Scientist: The target is a DUF3168 domain-containing protein from Bacillaceae. Its site combines a helix face, a strand and nearby loops.

Target sequence: MTKLYDAQQAVFRCLKADNELRNSVTGVYDYVPDSTEFPYIVLGRVYSTPAPKTKTSEGETIEVTLDVWSTYKGKKETSDIVNLIKSALLSEEFEIDEADVIDQEIKSIEILEEDNELFHGTVVFEIILDME

Starting minibinder, 63 residues: SMEAFLEEIAENYRAFEVIRDPDTGHLLLIVEARIAGETMGWLYPEGSPEFRILLAKLEERAQ

Predicted structure:
């Protein structure tokens, strides 16, 4: 069975425990509750594909998307939170039960203004696992 | 579309389970499916629209 749960749990706990993020967002969510106040972080897509296909499919590439939402006028607050997410994830030595973490990286960062001065940051984070 | 994508997952699923996440208190749907020759996985929390739609499709097919 896939390690998606373990990976989501590890990322969620990493972000929830980070002191700078705790002071910068109203919460970290897997699904946004009604009436949640800005700014906040929500886990978006969490999915897996086979690890690099040069051998049998013994490993897993897990992708976790983290979405930041903010109404601060301008990109500063969103950018600051995205950078805090990046720092928290890259400083964490992820341990996944019954798997070896081969690699972890930030795949992409994007910050966009949506309608009505709503700002959206997206961080795509990847963990590559070997299941032996 | 979201529903067409979830139908493709359900048509090709290999395994699924529902577990409770102690950190959020939400149920999580975890699905593995073979899509275009690759084994892929997805995780959907209880609060998401994908959770209910996909779980219903999977339970129907598992019978």
């Amino acid at each position: 069975m896939t390690k998606l749960y373990d990976a989501q749990q590890a990322v969620f706990r990493c972000l929830k425990a980070d002191n700078e993020l705790r002071n910068s967002v109203t919460g970290v969510y897997d699904y946004v509750p009604d009436s949640t106040e800005f700014p906040y972080i929500v886990l978006g897509r969490v999915y897996s594909t086979p690890a690099p296909k040069t051998k049998t499919s013994e490993g897993e590439t897990i992708e976790v998307t983290l979405d930041v939402w903010s109404t601060y006028k301008g990109k500063k607050e969103t950018s600051d939170i995205v950078n805090l997410i990046k720092s928290a994830l890259l400083s964490e030595e992820f341990e996944i039960d019954e798997a070896d973490v081969i690699d972890q990286e930030i795949k992409s960062i994007e910050i966009l203004e949506e309608d009505n001065e709503l700002f959206h940051g997206t961080v795509v984070f990847e963990i590559i696992l070997d299941m032996e | 579309s979201m529903e067409a994508f979830l139908e493709e997952i359900a048509e090709n699923y290999r395994a699924f389970e529902v577990i409770r996440d102690p950190d959020t208190g939400h149920l999580l749907l975890i699905v593995e499916a073979r899509i275009a020759g690759e084994t892929m996985g997805w995780l959907y929390p209880e609060g998401s629209p994908e959770f209910r739609i996909l779980l219903a499709k999977l339970e129907e097919r598992a019978q």

How do they fit together?

Colleague: Every structure and binding outcome here comes from prediction, with nothing measured. The binder's third strand pairs with the target strand, G41 and L43 making backbone hydrogen bonds to target S48 and V46. Binder I19, L28 and I30 gather around target Y5, while the loop carrying D23 and T24 meets target F12, R13 and D30. Each mutant is built on, and compared with, the best design so far, the incumbent.

Scientist: What do D21A, D23E and M40K do together?

Colleague: They are predicted to strengthen binding greatly, and this mutant becomes the incumbent. On the first strand, A21 removes a negative charge beside target D30, plausibly easing repulsion. E23 keeps the salt bridge to target R13, and third-strand K40 touches target Y47 as well as T49. Binder T24 gains a hydrogen bond to target D30, though E32 loses its bond to target T2. No single mutation can take the credit.

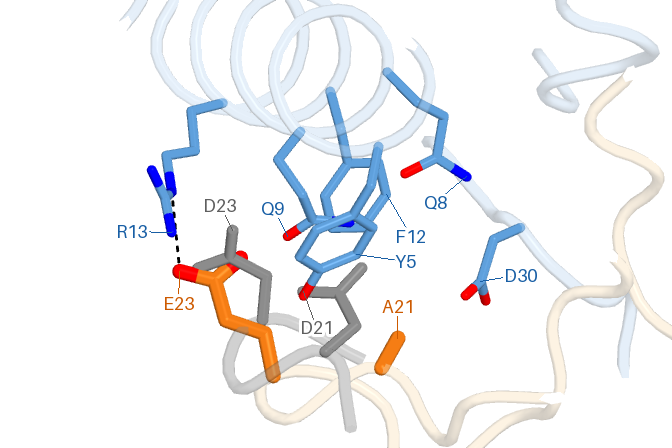
D23E and D21A near target Y5, R13 and D30, with old side chains gray, new ones orange and target residues blue. Dashes in these pictures mark polar contacts in a single prediction; the text goes by what most predictions agree on, which may be fewer bonds.

Scientist: What about G41N?

Colleague: It is expected to hurt badly. The backbone pairing with target S48 survives, but another hydrogen bond to that residue goes, and the new side chain meets target T2 and L4. Glycine may allow a closer fit between the strands.

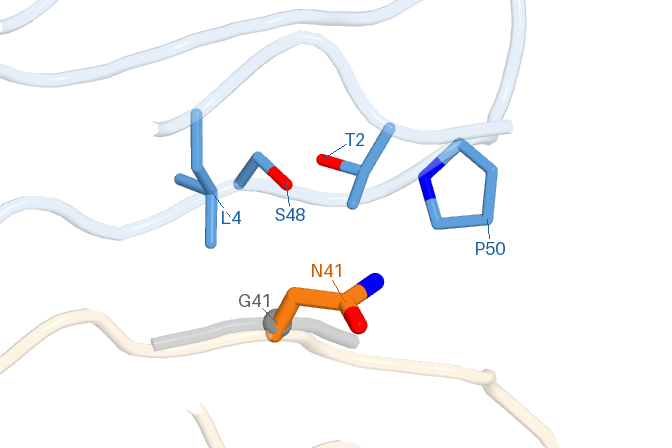
G41N beside target T2, L4 and S48.

Scientist: And G41R?

Colleague: That is computed to be strongly unfavorable too. Arginine makes the same trade as asparagine, and both cost binder K40 its contact with target T49. Such different side chains behaving alike suggests a problem of space more than charge.

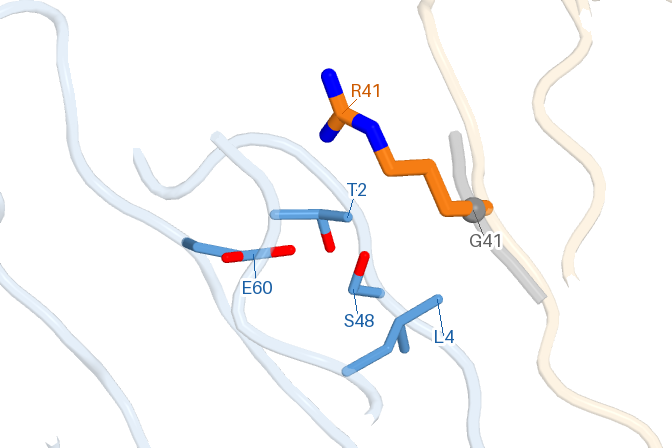
G41R with target T2, L4, S48 and E60.

Scientist: How does G47V fare?

Colleague: Predicted binding is much weaker. This glycine, in the loop after the third strand, only grazes target D30 and Y31. The mutant cannot be placed reliably on the target, so contacts offer no explanation. Perhaps the loop needs a backbone shape that branched valine resists.

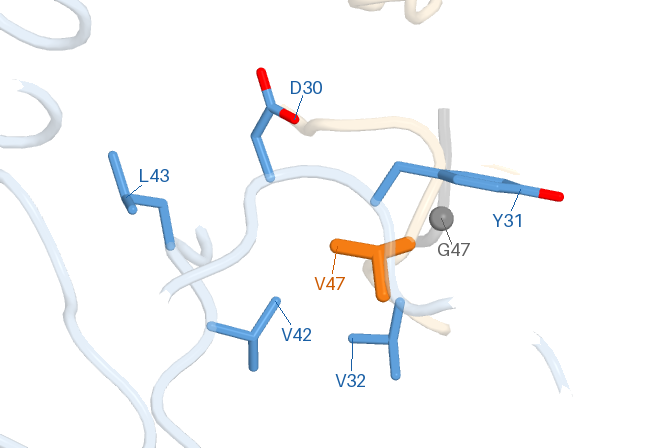
G47V near target D30, Y31 and V32.

Scientist: What happens with L28H, V31A and K40H?

Colleague: The combination is expected to hurt considerably. On the second strand, H28 stays against target Y5 and adds hydrogen bonds to target Q8 and D30, while A31 loses a faint contact with target M1. H40 hydrogen-bonds to target Y47 but leaves T49. The new bonds may not repay the cost of burying polar groups, though the three effects cannot be separated.

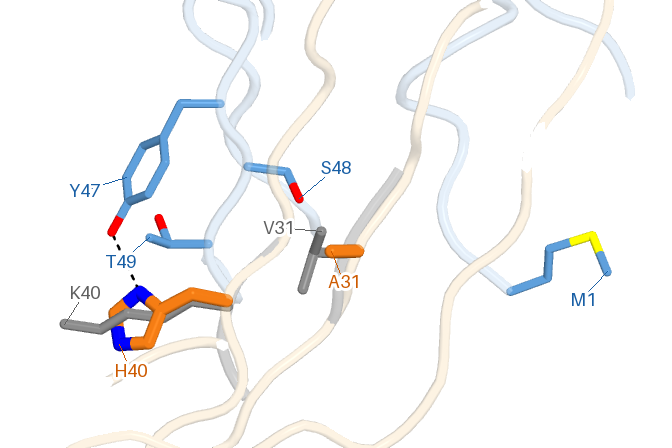
K40H and V31A with target M1, Y47 and T49.

Scientist: What about S48E in the binder's loop?

Colleague: It is computed to be highly unfavorable. Serine has no lasting contact with the target. Glutamate reaches target G44 but brings its negative charge near target D67, so repulsion is a likely cause.

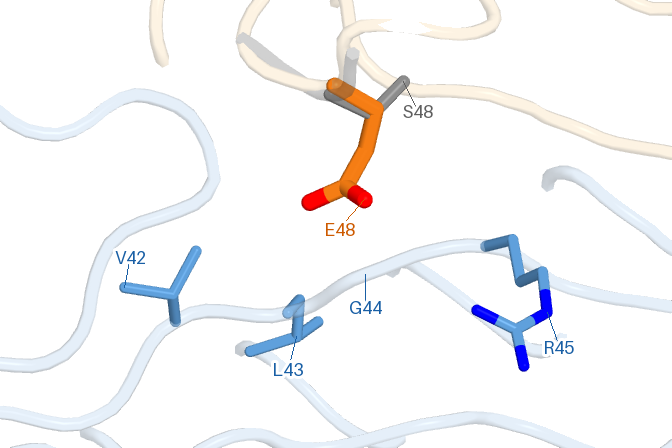
Binder S48E near target G44 and R45.

Scientist: And R52K?

Colleague: Predicted binding is essentially unchanged, so the incumbent keeps R52. This position lies in the second helix, where neither positively charged side chain engages the target consistently.

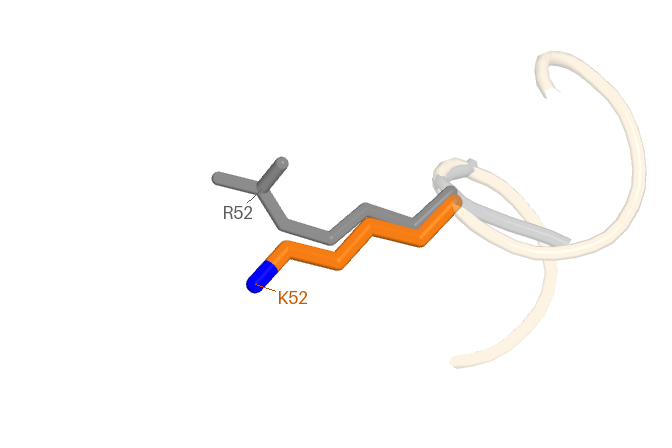
R52K, with no target residue close enough to draw.

Scientist: How about F5L, L28F and Y44F?

Colleague: Together they are computed to be neutral, and the incumbent stays. Position 5, in the first helix, still skims target R45, and third-strand F44 rests against that arginine as tyrosine does. F28 keeps target Y5 and adds Q8 and D30. These hydrophobic replacements may each be tolerated, or their effects may cancel.

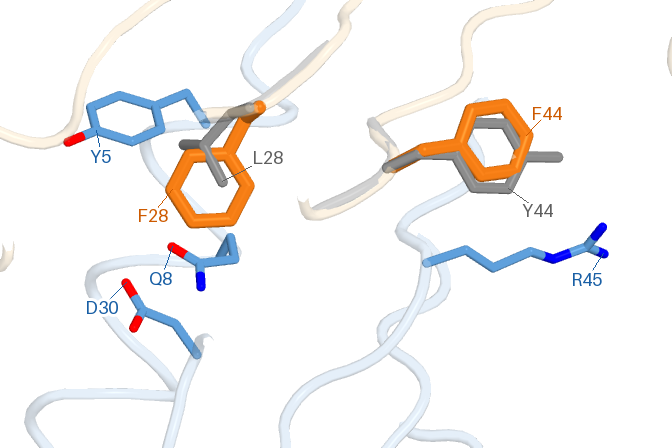
L28F and Y44F with target Y5, Q8, D30 and R45.

Scientist: What does E32F do?

Colleague: It is predicted to weaken binding sharply. In the incumbent, this second-strand glutamate lies against target M1. With phenylalanine, no dependable arrangement of the complex emerges, and the old contact alone does not explain so large an effect.

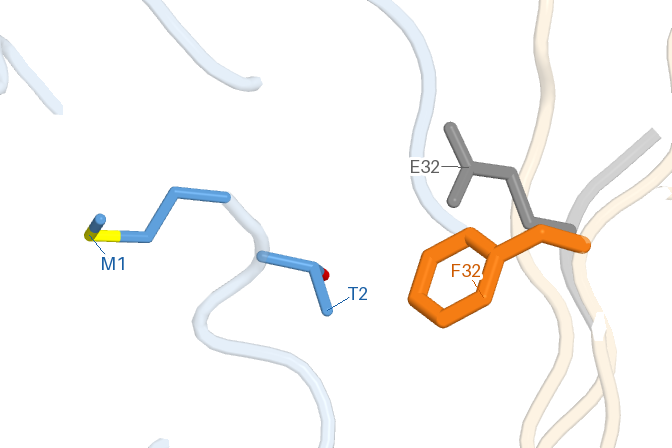
E32F beside target M1 and T2.

Scientist: And binder S48L?

Colleague: That is expected to help, and it joins the incumbent. Leucine settles against target G44 and R45, where serine has no stable partner. Glutamate also reaches G44, so the benefit probably comes from covering this patch without a negative charge. Binder I30 and E32 lose touch with target M1, suggesting those contacts are dispensable.

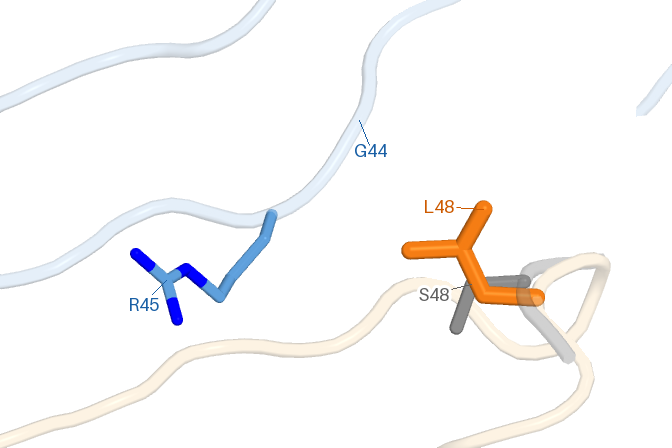
Binder S48L beside target G44 and R45.

Scientist: What about K40T?

Colleague: It is computed to be unfavorable. Lysine spans target Y47 and T49, whereas the shorter threonine retains only Y47. Reach may matter here, although the positive charge disappears too.

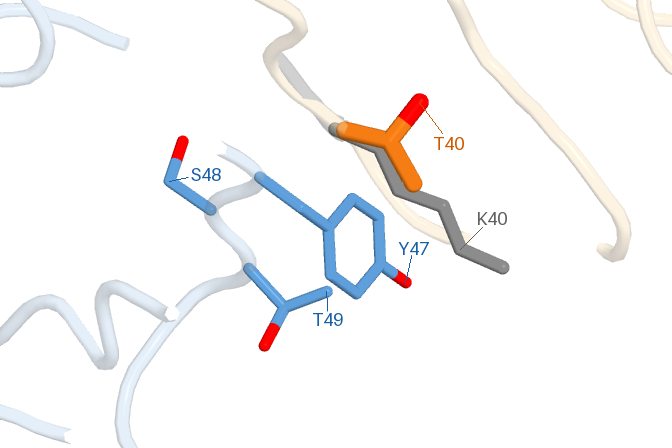
K40T with target Y47, S48 and T49.

Scientist: How does A21S compare?

Colleague: It is expected to make little difference, so A21 stays. Alanine lightly brushes target Y5 and D30, while serine hydrogen-bonds to target Q9. Some packing is gained elsewhere, but hydrogen bonds from binder H26 to target D30 and from G41 to target S48 are lost, perhaps offsetting the gains.

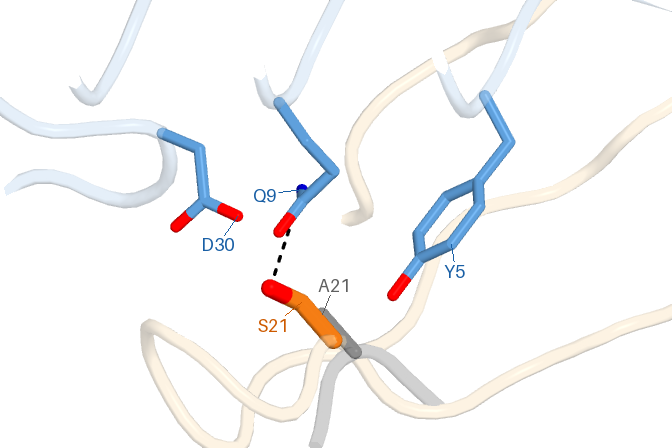
A21S near target Y5, Q9 and D30.

Scientist: What comes of I19V, G41H and E46Y?

Colleague: This mutant is predicted to weaken binding. The shorter V19, on the first strand, loses target Y5. H41 meets target T2 and L4 and gives up a hydrogen bond to target S48, as asparagine and arginine do. Loop residue 46 touches target Y31 either way. Positions 19 and 41 are both plausible causes.

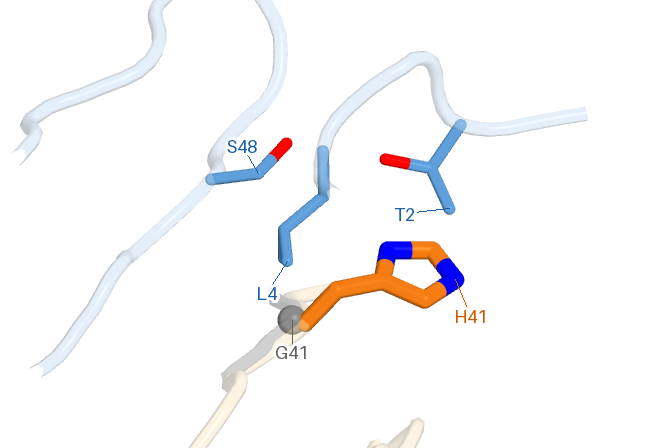
G41H with target T2, L4 and S48.

Scientist: And P45Y?

Colleague: It is expected to hurt a great deal. Proline, on the third strand, sits against target G44. Tyrosine adds a backbone hydrogen bond there and contacts target D30 and L43. Meanwhile, target R45 gains a salt bridge with binder E50 but loses binder W42. The contacts do not readily explain the result; proline's rigidity may hold the strand in a useful shape.

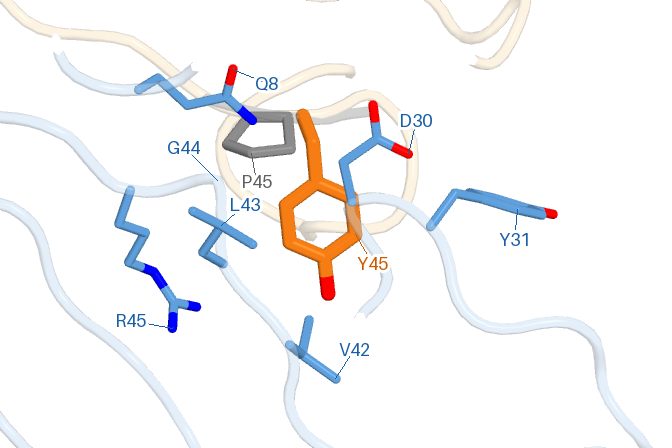
P45Y among target D30, L43, G44 and R45.

Scientist: What about F5Y, W42I and E46V?

Colleague: The set is computed to be unfavorable. On the third strand, W42 covers target R45 and Y47, but isoleucine keeps only Y47. Binder residue 5 shifts its glancing contact from target R45 to Y47, and V46 stays against target Y31. Losing a broad aromatic ring beside arginine could be the cause, but W42I is not tested alone.

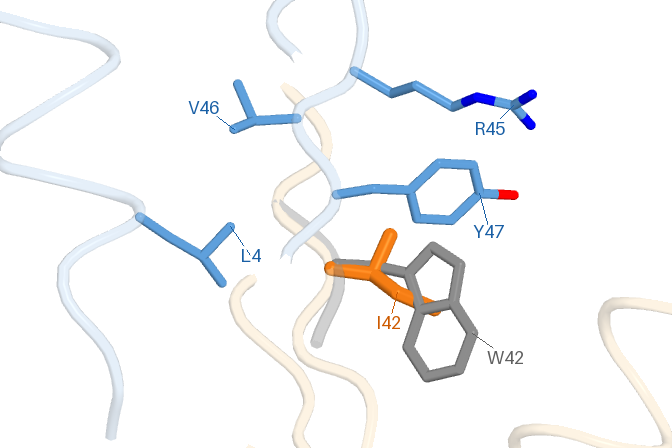
W42I near target R45, V46 and Y47.

Scientist: What does P22E do?

Colleague: It is predicted to strengthen binding and is carried forward. Proline, in the loop after the first strand, makes only slight contact with target Y5. Glutamate forms a backbone hydrogen bond to Y5 and a salt bridge with target R13, which binder E23 also engages. Both the complementary charge and the freer backbone may contribute.

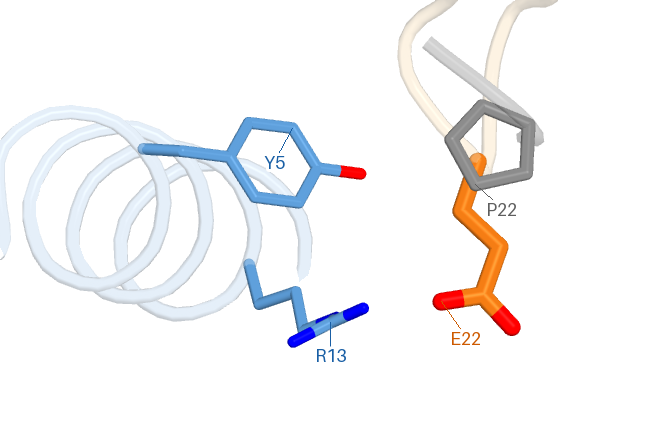
P22E with target Y5 and R13.

Scientist: Which design is best overall?

Colleague: The one carrying D21A, P22E, D23E, M40K and S48L. Its interface is modelled with confidence, and it is predicted to bind far better than the start.

Final sequence: SMEAFLEEIAENYRAFEVIRAEETGHLLLIVEARIAGETKGWLYPEGLPEFRILLAKLEERAQ

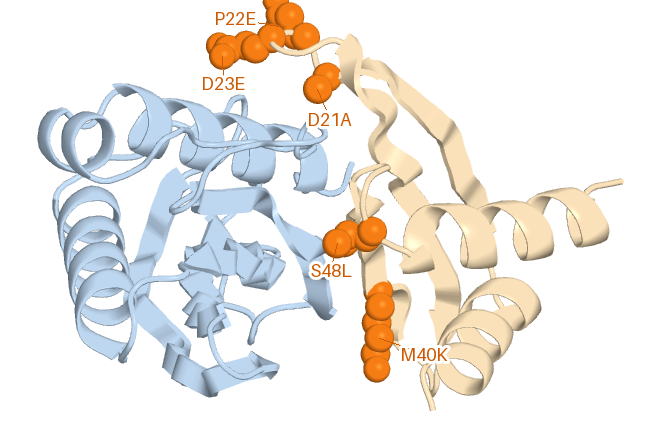
The whole final complex, with the target pale blue, the binder pale orange and side chains that differ from the start as orange spheres.

Scientist: So what does this target want from a binder?

Colleague: The predictions favor a strand paired with target V46 and S48, with glycine at binder position 41 and hydrophobic L43 nestled among target L4, Y5, Q8 and V46. Around it they favor long K40 across target Y47 and T49, proline at 45, nonpolar L48 over target G44 and R45, and probably aromatic W42 against target R45 and Y47.

On the helix side, they favor hydrophobic residues at 19 and 28 against target Y5, and glutamates at 22 and 23 facing target R13. Near target D30, the preferred design offers hydrogen bonds from T24 and H26 and a small, uncharged residue at 21.

They disfavor larger side chains replacing binder G41 or G47, phenylalanine at 32, tyrosine at 45, and a negative charge at 48 near target D67. Extra contacts alone do not ensure stronger predicted binding; they seem to help when they suit the local charge and preserve the fit of the paired strands.